Designing a nanobody against a STAS/SEC14 domain-containing protein

The target is a STAS/SEC14 domain-containing protein from Pseudomonadota: MSATFSIDTEPELDLVRITMAGLFTSEDIKAFYEARDAAHARLTCRRNWHLTINDLRGMKIQPQESVVRFQQMLGAPEYRSRRLAFVIGRTLARSQLQRALSERGPDTRCFDSVAEAEAWLFQGAIMGSLRAAG

The starting nanobody, numbered sequentially along its chain, is: EVQLVESGGGLVQAGESLRLSCAASGSLAGYVYIGWYRQPPGKQREGVAAIFQSGLELYAESVKGRFAISKANAKNTVYLQMNSLRPEDTAVYYCKVRTDTGGYWGQGTQVTVSS

In silico complex, binder last:
């Protein structure tokens, strides 16, 4: 099963939306890195002011070498977002992800649904020129 | 694919109200959010309001308390109620829908507020 992904930037909301599915080889991860760089270039906010939601519900359990590469990607300080939400069901893939995220701290969380992820991401946040009511 | 048609724009006096409508072709059941953006004369487009599938509402600080976004699910339509309009609200207003496959924009409707 080949990897698929999409990365979309919503600069009006200071938001990056990512979807990932399948099993990633080293070449797939390299392509993902390049797409992430291009997507971040479309942001108009200062570095690290963006929010990120990453929908991983289609991801399979990854080989450990791929987990290490993803951890390195998440550790790159120039791409760190104010908050990072993952959408991934309660599966072995989620357990793998949570172990990989142990060093990220409270600004990174996993959720069962996009709605729950967005509620947490946007609570009290300024998004472009917008902010949540209440 | 979603197509959007805005309506309800026009010329009004300061202090008056307008209601903008955004009618969508196809189903909005799978939308992530629907929003209103505006482009004032000679300025970049800016966010005005958004409503997410969860019910979360976002507003620009300059319109908070005066504008209200809502969705009529049965009519596949999103509204922007604009009260206490000011000349600085003059702009072309665009509807945007975000789905899991991308963002779709309407062609815009002009709102002009005279003093």
């Amino acid at each position: 099963m080949s990897a698929t992904f999409s990365i979309d930037t919503e600069p009006e909301l200071d938001l990056v939306r990512i979807t990932m599915a399948g099993l990633f080889t080293s070449e797939d991860i390299k392509a993902f890195y390049e797409a992430r760089d291009a997507a971040h270039a479309r942001l108009t906010c200062r570095r690290n002011w963006h929010l990120t939601i990453n929908d991983l519900r289609g991801m399979k359990i990854q080989p450990q070498e791929s987990v290490v590469r993803f951890q390195q990607m998440l550790g790159a300080p120039e791409y760190r977002s104010r908050r990072l939400a993952f959408v991934i069901g309660r599966t072995l893939a989620r357990s793998q992800l949570q172990r990989a995220l142990s060093e990220r701290g409270p600004d990174t969380r996993c959720f069962d649904s996009v709605a729950e992820a967005e509620a947490w991401l946007f609570q009290g946040a300024i998004m472009g020129s917008l902010r949540a009511a209440g | 694919e979603v197509q959007l048609v805005e309506s309800g724009g026009g010329l009004v006096q300061a202090g008056e109200s307008l209601r903008l409508s955004c009618a969508a072709s196809g189903s909005l059941a799978g939308y992530v959010y629907i929003g209103w953006y505006r482009q004032p004369p000679g300025k970049q487009r800016e966010g005005v309001a958004a409503i997410f599938q969860s019910g979360l509402e976002l507003y620009a600080e300059s319109v908070k308390g005066r504008f209200a976004i809502s969705k009529a699910n049965a009519k596949n339509t999103v509204y922007l109620q604009m009260n206490s309009l000011r000349p600085e609200d003059t702009a072309v207003y665009y509807c945007k829908v975000r789905t899991d496959t991308g963002g779709y924009w309407g062609q815009g409707t002009q709102v002009t507020v005279s003093s």

All structures and binding effects described here come from computation, not measurement.

What happens when the binder takes S54L+D100E? Predicted affinity increases, and this design becomes the current lead. In CDR2, S54 only grazed target A115, whereas leucine lies against helical A115 and E116. In CDR3, D100 had no stable partner, whereas the longer glutamate reaches target V114 and forms a salt bridge with R57, despite the nearby negative D55. The binder also repositions, so neither edit can claim the gain alone.

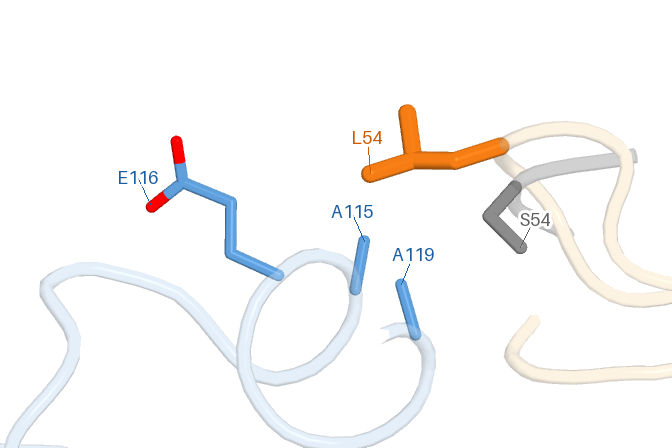
S54L beside target A115, E116 and A119, with the old side chain gray, the new one orange and target residues blue. Dashes in these pictures mark polar contacts in a single prediction; the text goes by what most predictions agree on, which may be fewer bonds.

How does L58F in CDR2 fare? Computed binding goes down sharply. The leucine nestles against target F122, A125 and M127, but with phenylalanine the complex cannot be modelled reliably. The ring is probably too bulky for this hydrophobic patch.

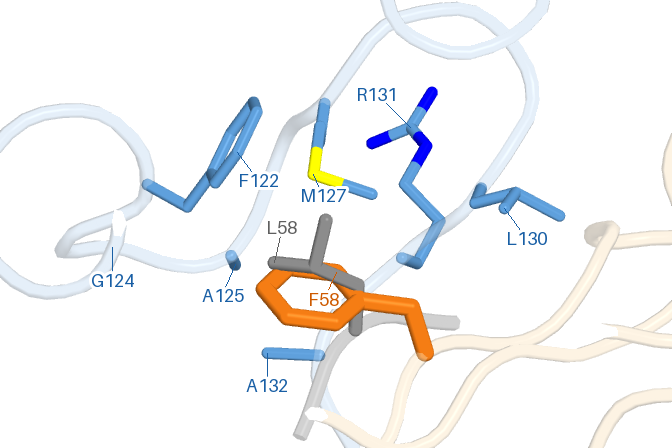
L58F with target F122, A125, M127 and their neighbors.

What does G30S do in CDR1? It scores above the current lead and is carried forward. Neither glycine nor serine holds a lasting contact with the target, so the contacts do not explain the gain.

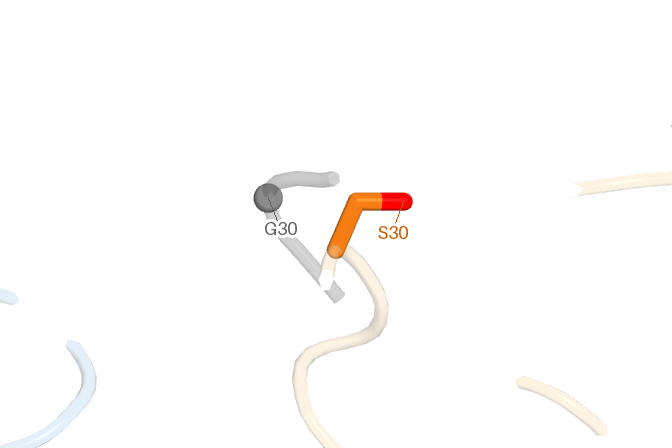
G30S, with no target residue near enough to be drawn.

What about Y33L+F52W+E100P? The calculation strongly disfavors it and finds no dependable placement. In CDR1, Y33 hydrogen-bonds to target E10 and rests against L13, while F52 in CDR2 meets target E118 and F122. Leucine lacks the hydroxyl, tryptophan needs more room, and proline cannot keep the salt bridge from binder E100 to target R57. Any of these could contribute.

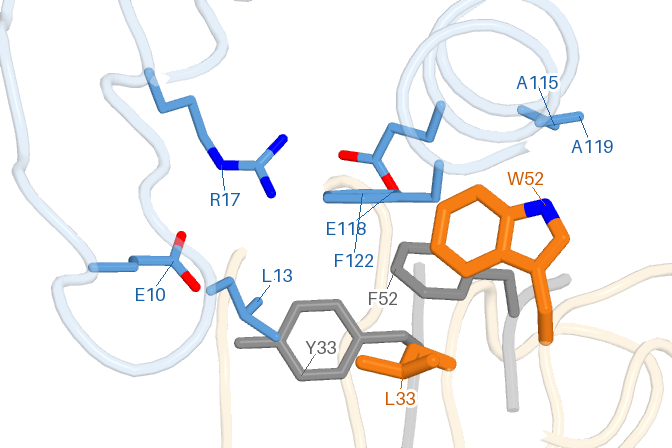
F52W and Y33L near target E10, L13, E118 and F122.

And Y33L on its own? Predicted affinity decreases steeply. The leucine loses the hydrogen bond to target E10 and merely brushes L13 and E118. This edit is damaging by itself, which suggests that the position depends on tyrosine's reach, ring or hydroxyl.

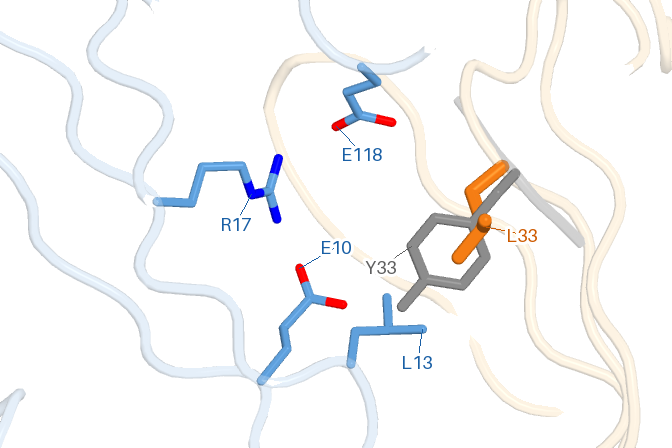
Y33L with target E10, L13, R17 and E118.

How does V32A+L54S compare? It scores far below the current lead. In CDR1, V32 sat against target V114, but alanine only skims E118. Serine gives up the hold that binder L54 had on target A115 and E116, and neighboring binder Q53 also leaves A115. Shrinking both side chains seems to loosen the grip on this helix, though their shares cannot be separated.

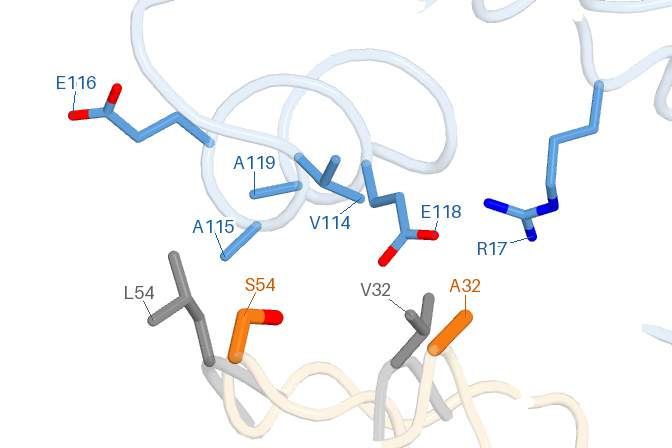
V32A and L54S near target V114, A115, E116 and E118.

What follows from Y59M in CDR2? Computed binding goes down. The backbone of Y59 hydrogen-bonds to that of target M127. With methionine, the binder shifts and pairs with target R131 instead, and binder L58 loses target A125 while gaining L130. Since the bond is between backbones, the side chain presumably acts indirectly, perhaps by positioning this stretch of the binder.

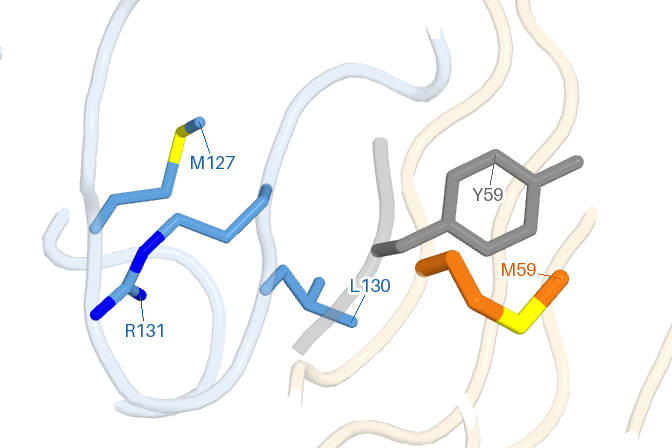
Y59M with target M127, L130 and R131.

How does the nearby edit A50M turn out? It underperforms in silico. Alanine made only faint contact with target M127, while methionine reaches L13 and L130. However, the binder moves: its L58 leaves target F122 and A125, and its Y59 loses the backbone bond to M127. The larger side chain appears to gain contacts at the expense of more useful ones.

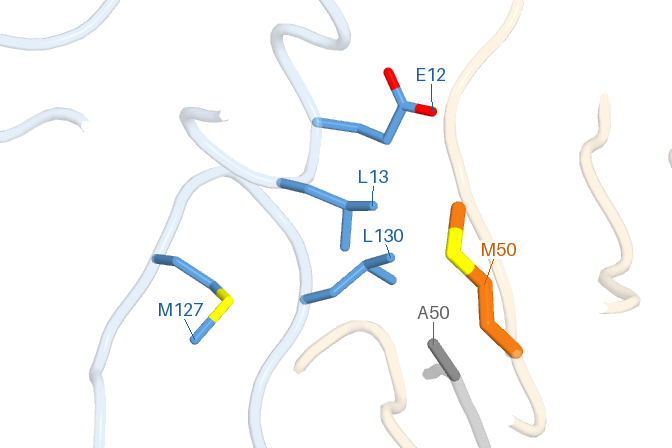
A50M among target E12, L13, M127 and L130.

What is the effect of F52V? Predicted affinity decreases greatly, and no trustworthy complex emerges. Valine is still hydrophobic, but it is probably too short to replace the ring that lay against target E118 and F122.

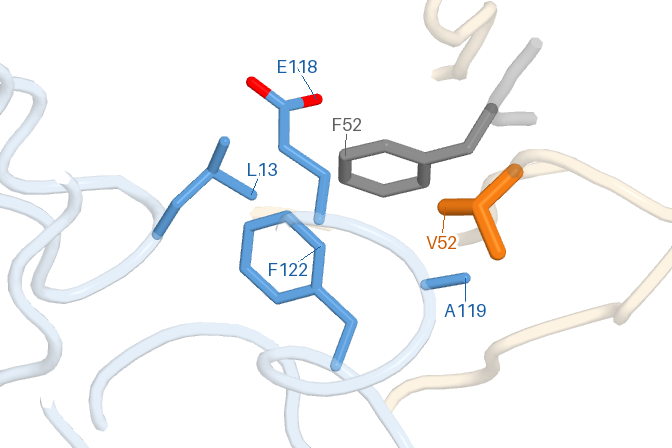
F52V with target L13, E118, A119 and F122.

What about F52E at the same position? This too is heavily disfavored by the calculation, with the binder's placement left uncertain. Glutamate removes the ring and would put a negative charge near target E118. Repulsion may add to the cost, but the valine result suggests that losing the ring is enough.

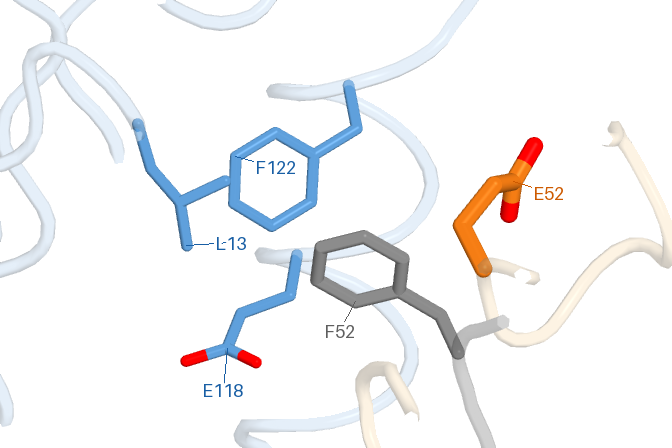
F52E with target L13, E118 and F122.

How does Y33H+F52H+K96Y perform? It underperforms badly in silico and yields no reliable structure. The histidines are smaller and more polar than the rings that met target E10, L13, E118 and F122. In CDR3, K96 only lightly contacted target E10, but tyrosine removes a positive charge near that acidic residue. No single edit can be blamed.

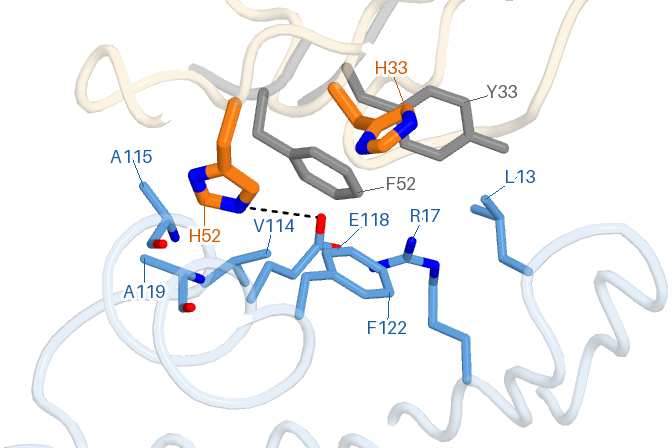
F52H and Y33H near target L13, R17, E118 and F122.

What comes of V32F+L56Y? Computed binding is essentially unchanged, and the current lead stays. Phenylalanine meets target V114 as valine did. In CDR2, tyrosine keeps the leucine's contact with target F122, adds Q123, and hydrogen-bonds to the backbone of F122 and G124. Both rings are accommodated, yet the added contacts bring no net predicted gain.

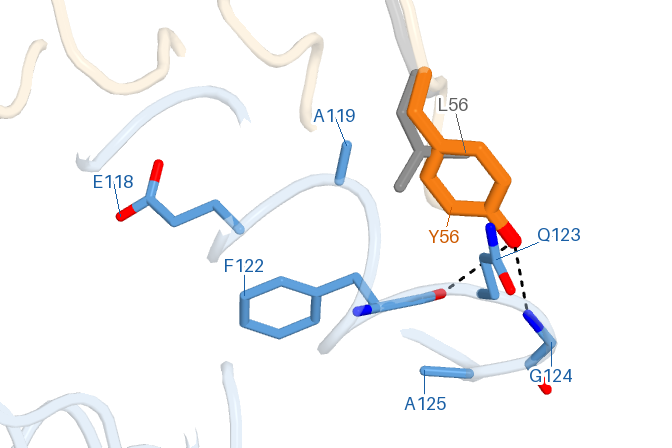
L56Y with target F122, Q123, G124 and surrounding residues.

And if the edits are F52S+L56D? The design scores well below the current lead, by a wide margin and without a credible bound arrangement. Both original side chains leaned on target F122, and small polar or charged replacements probably leave that ring poorly covered. The result fits the other losses at binder position 52 but does not isolate L56D.

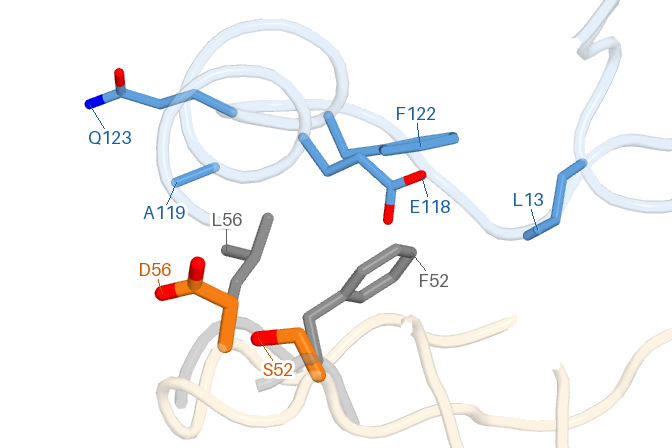
L56D and F52S, laid onto the earlier design's pose, near target L13, E118 and F122.

What does L58I do? Predicted affinity increases, making this the current lead. Isoleucine meets the same target residues as leucine, F122, A125 and M127, and binder V32 gains contact with target E118. Given the phenylalanine result, this patch seems to prefer a medium aliphatic side chain, with isoleucine's branching perhaps fitting more snugly.

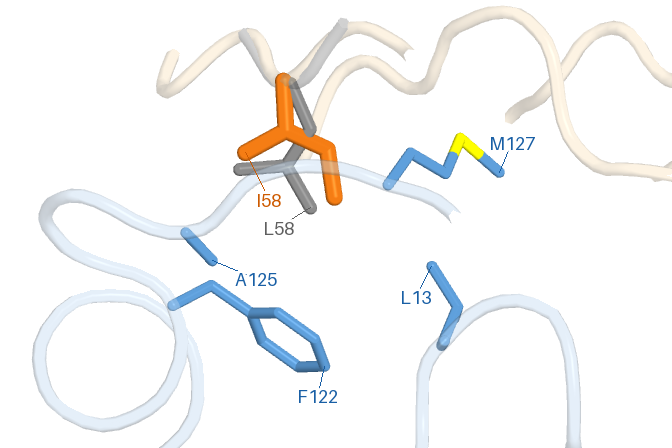
L58I with target L13, F122, A125 and M127.

How does V32L+L56V+Y59F fare? It is favored by the calculation, and all three edits are carried forward. Binder L32 retains target V114 and E118, V56 adds target A119 to its contact with F122, and F59 preserves the backbone bond to target M127. Binder E100 loses its contact with target V114. These conservative swaps may refine the hydrophobic fit, but their separate effects are unknown.

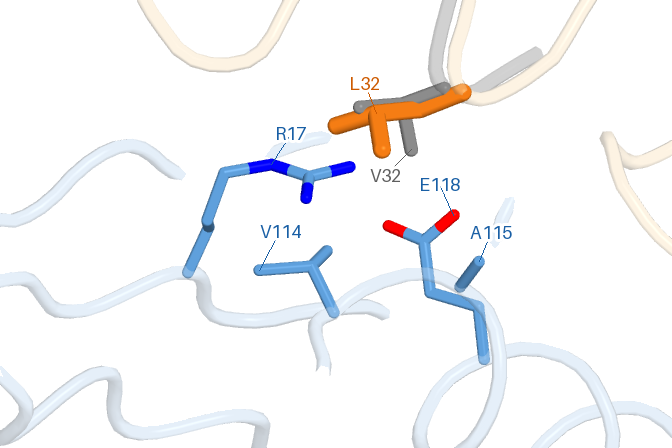
V32L with target R17, V114, A115 and E118.

What happens with L32Y? It scores about level with the current lead and is not kept. Tyrosine still meets target V114 but loses E118. Binder E100 also loses its salt bridge to target R57, along with its unfavorable closeness to D55, and these changes may offset each other.

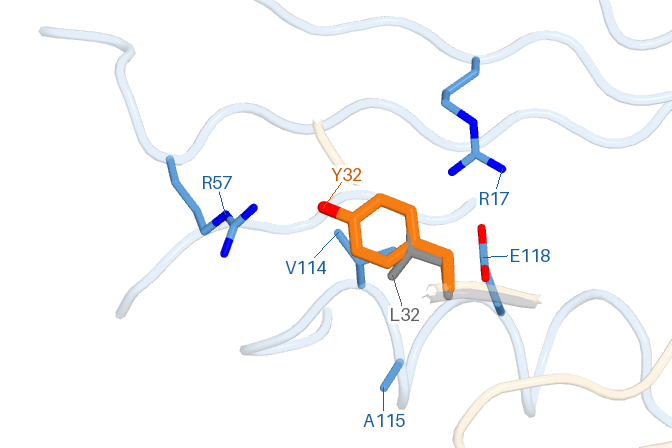
L32Y with target R17, R57, V114, A115 and E118.

The best design overall therefore carries G30S+V32L+S54L+L56V+L58I+Y59F+D100E. Its predicted binding is far better than that of the start, and its interface is modelled with confidence.

Its sequence is: EVQLVESGGGLVQAGESLRLSCAASGSLASYLYIGWYRQPPGKQREGVAAIFQLGVEIFAESVKGRFAISKANAKNTVYLQMNSLRPEDTAVYYCKVRTETGGYWGQGTQVTVSS

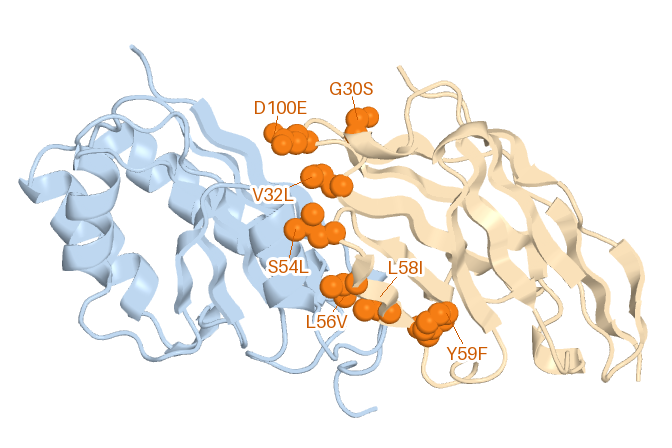
The whole final complex, with the target pale blue, the binder pale orange and side chains that differ from the start as orange spheres.

For this target, the predictions favor two aromatic anchors on the binder: Y33 against target E10 and L13, and F52 against target E118 and F122. Every design that replaced either scored far lower. Around them, the favored design covers the target surface from V114 to M127 with medium aliphatic side chains at binder positions 32, 54, 56 and 58. Rings are tolerated at 32 and, in one combination, at 56. The calculations also favor a small residue at binder position 50, serine over glycine at 30, and an aromatic residue at 59, whose backbone pairs with target M127.

Charged partners complete the modelled interface. Binder R45 pairs with target E12, K96 with E10, R98 with D8 and E10, and E100 with R57, although none was edited in isolation. The predictions argue against replacing the anchors, adding bulk at binder positions 50 or 58, and shrinking 32 and 54 together.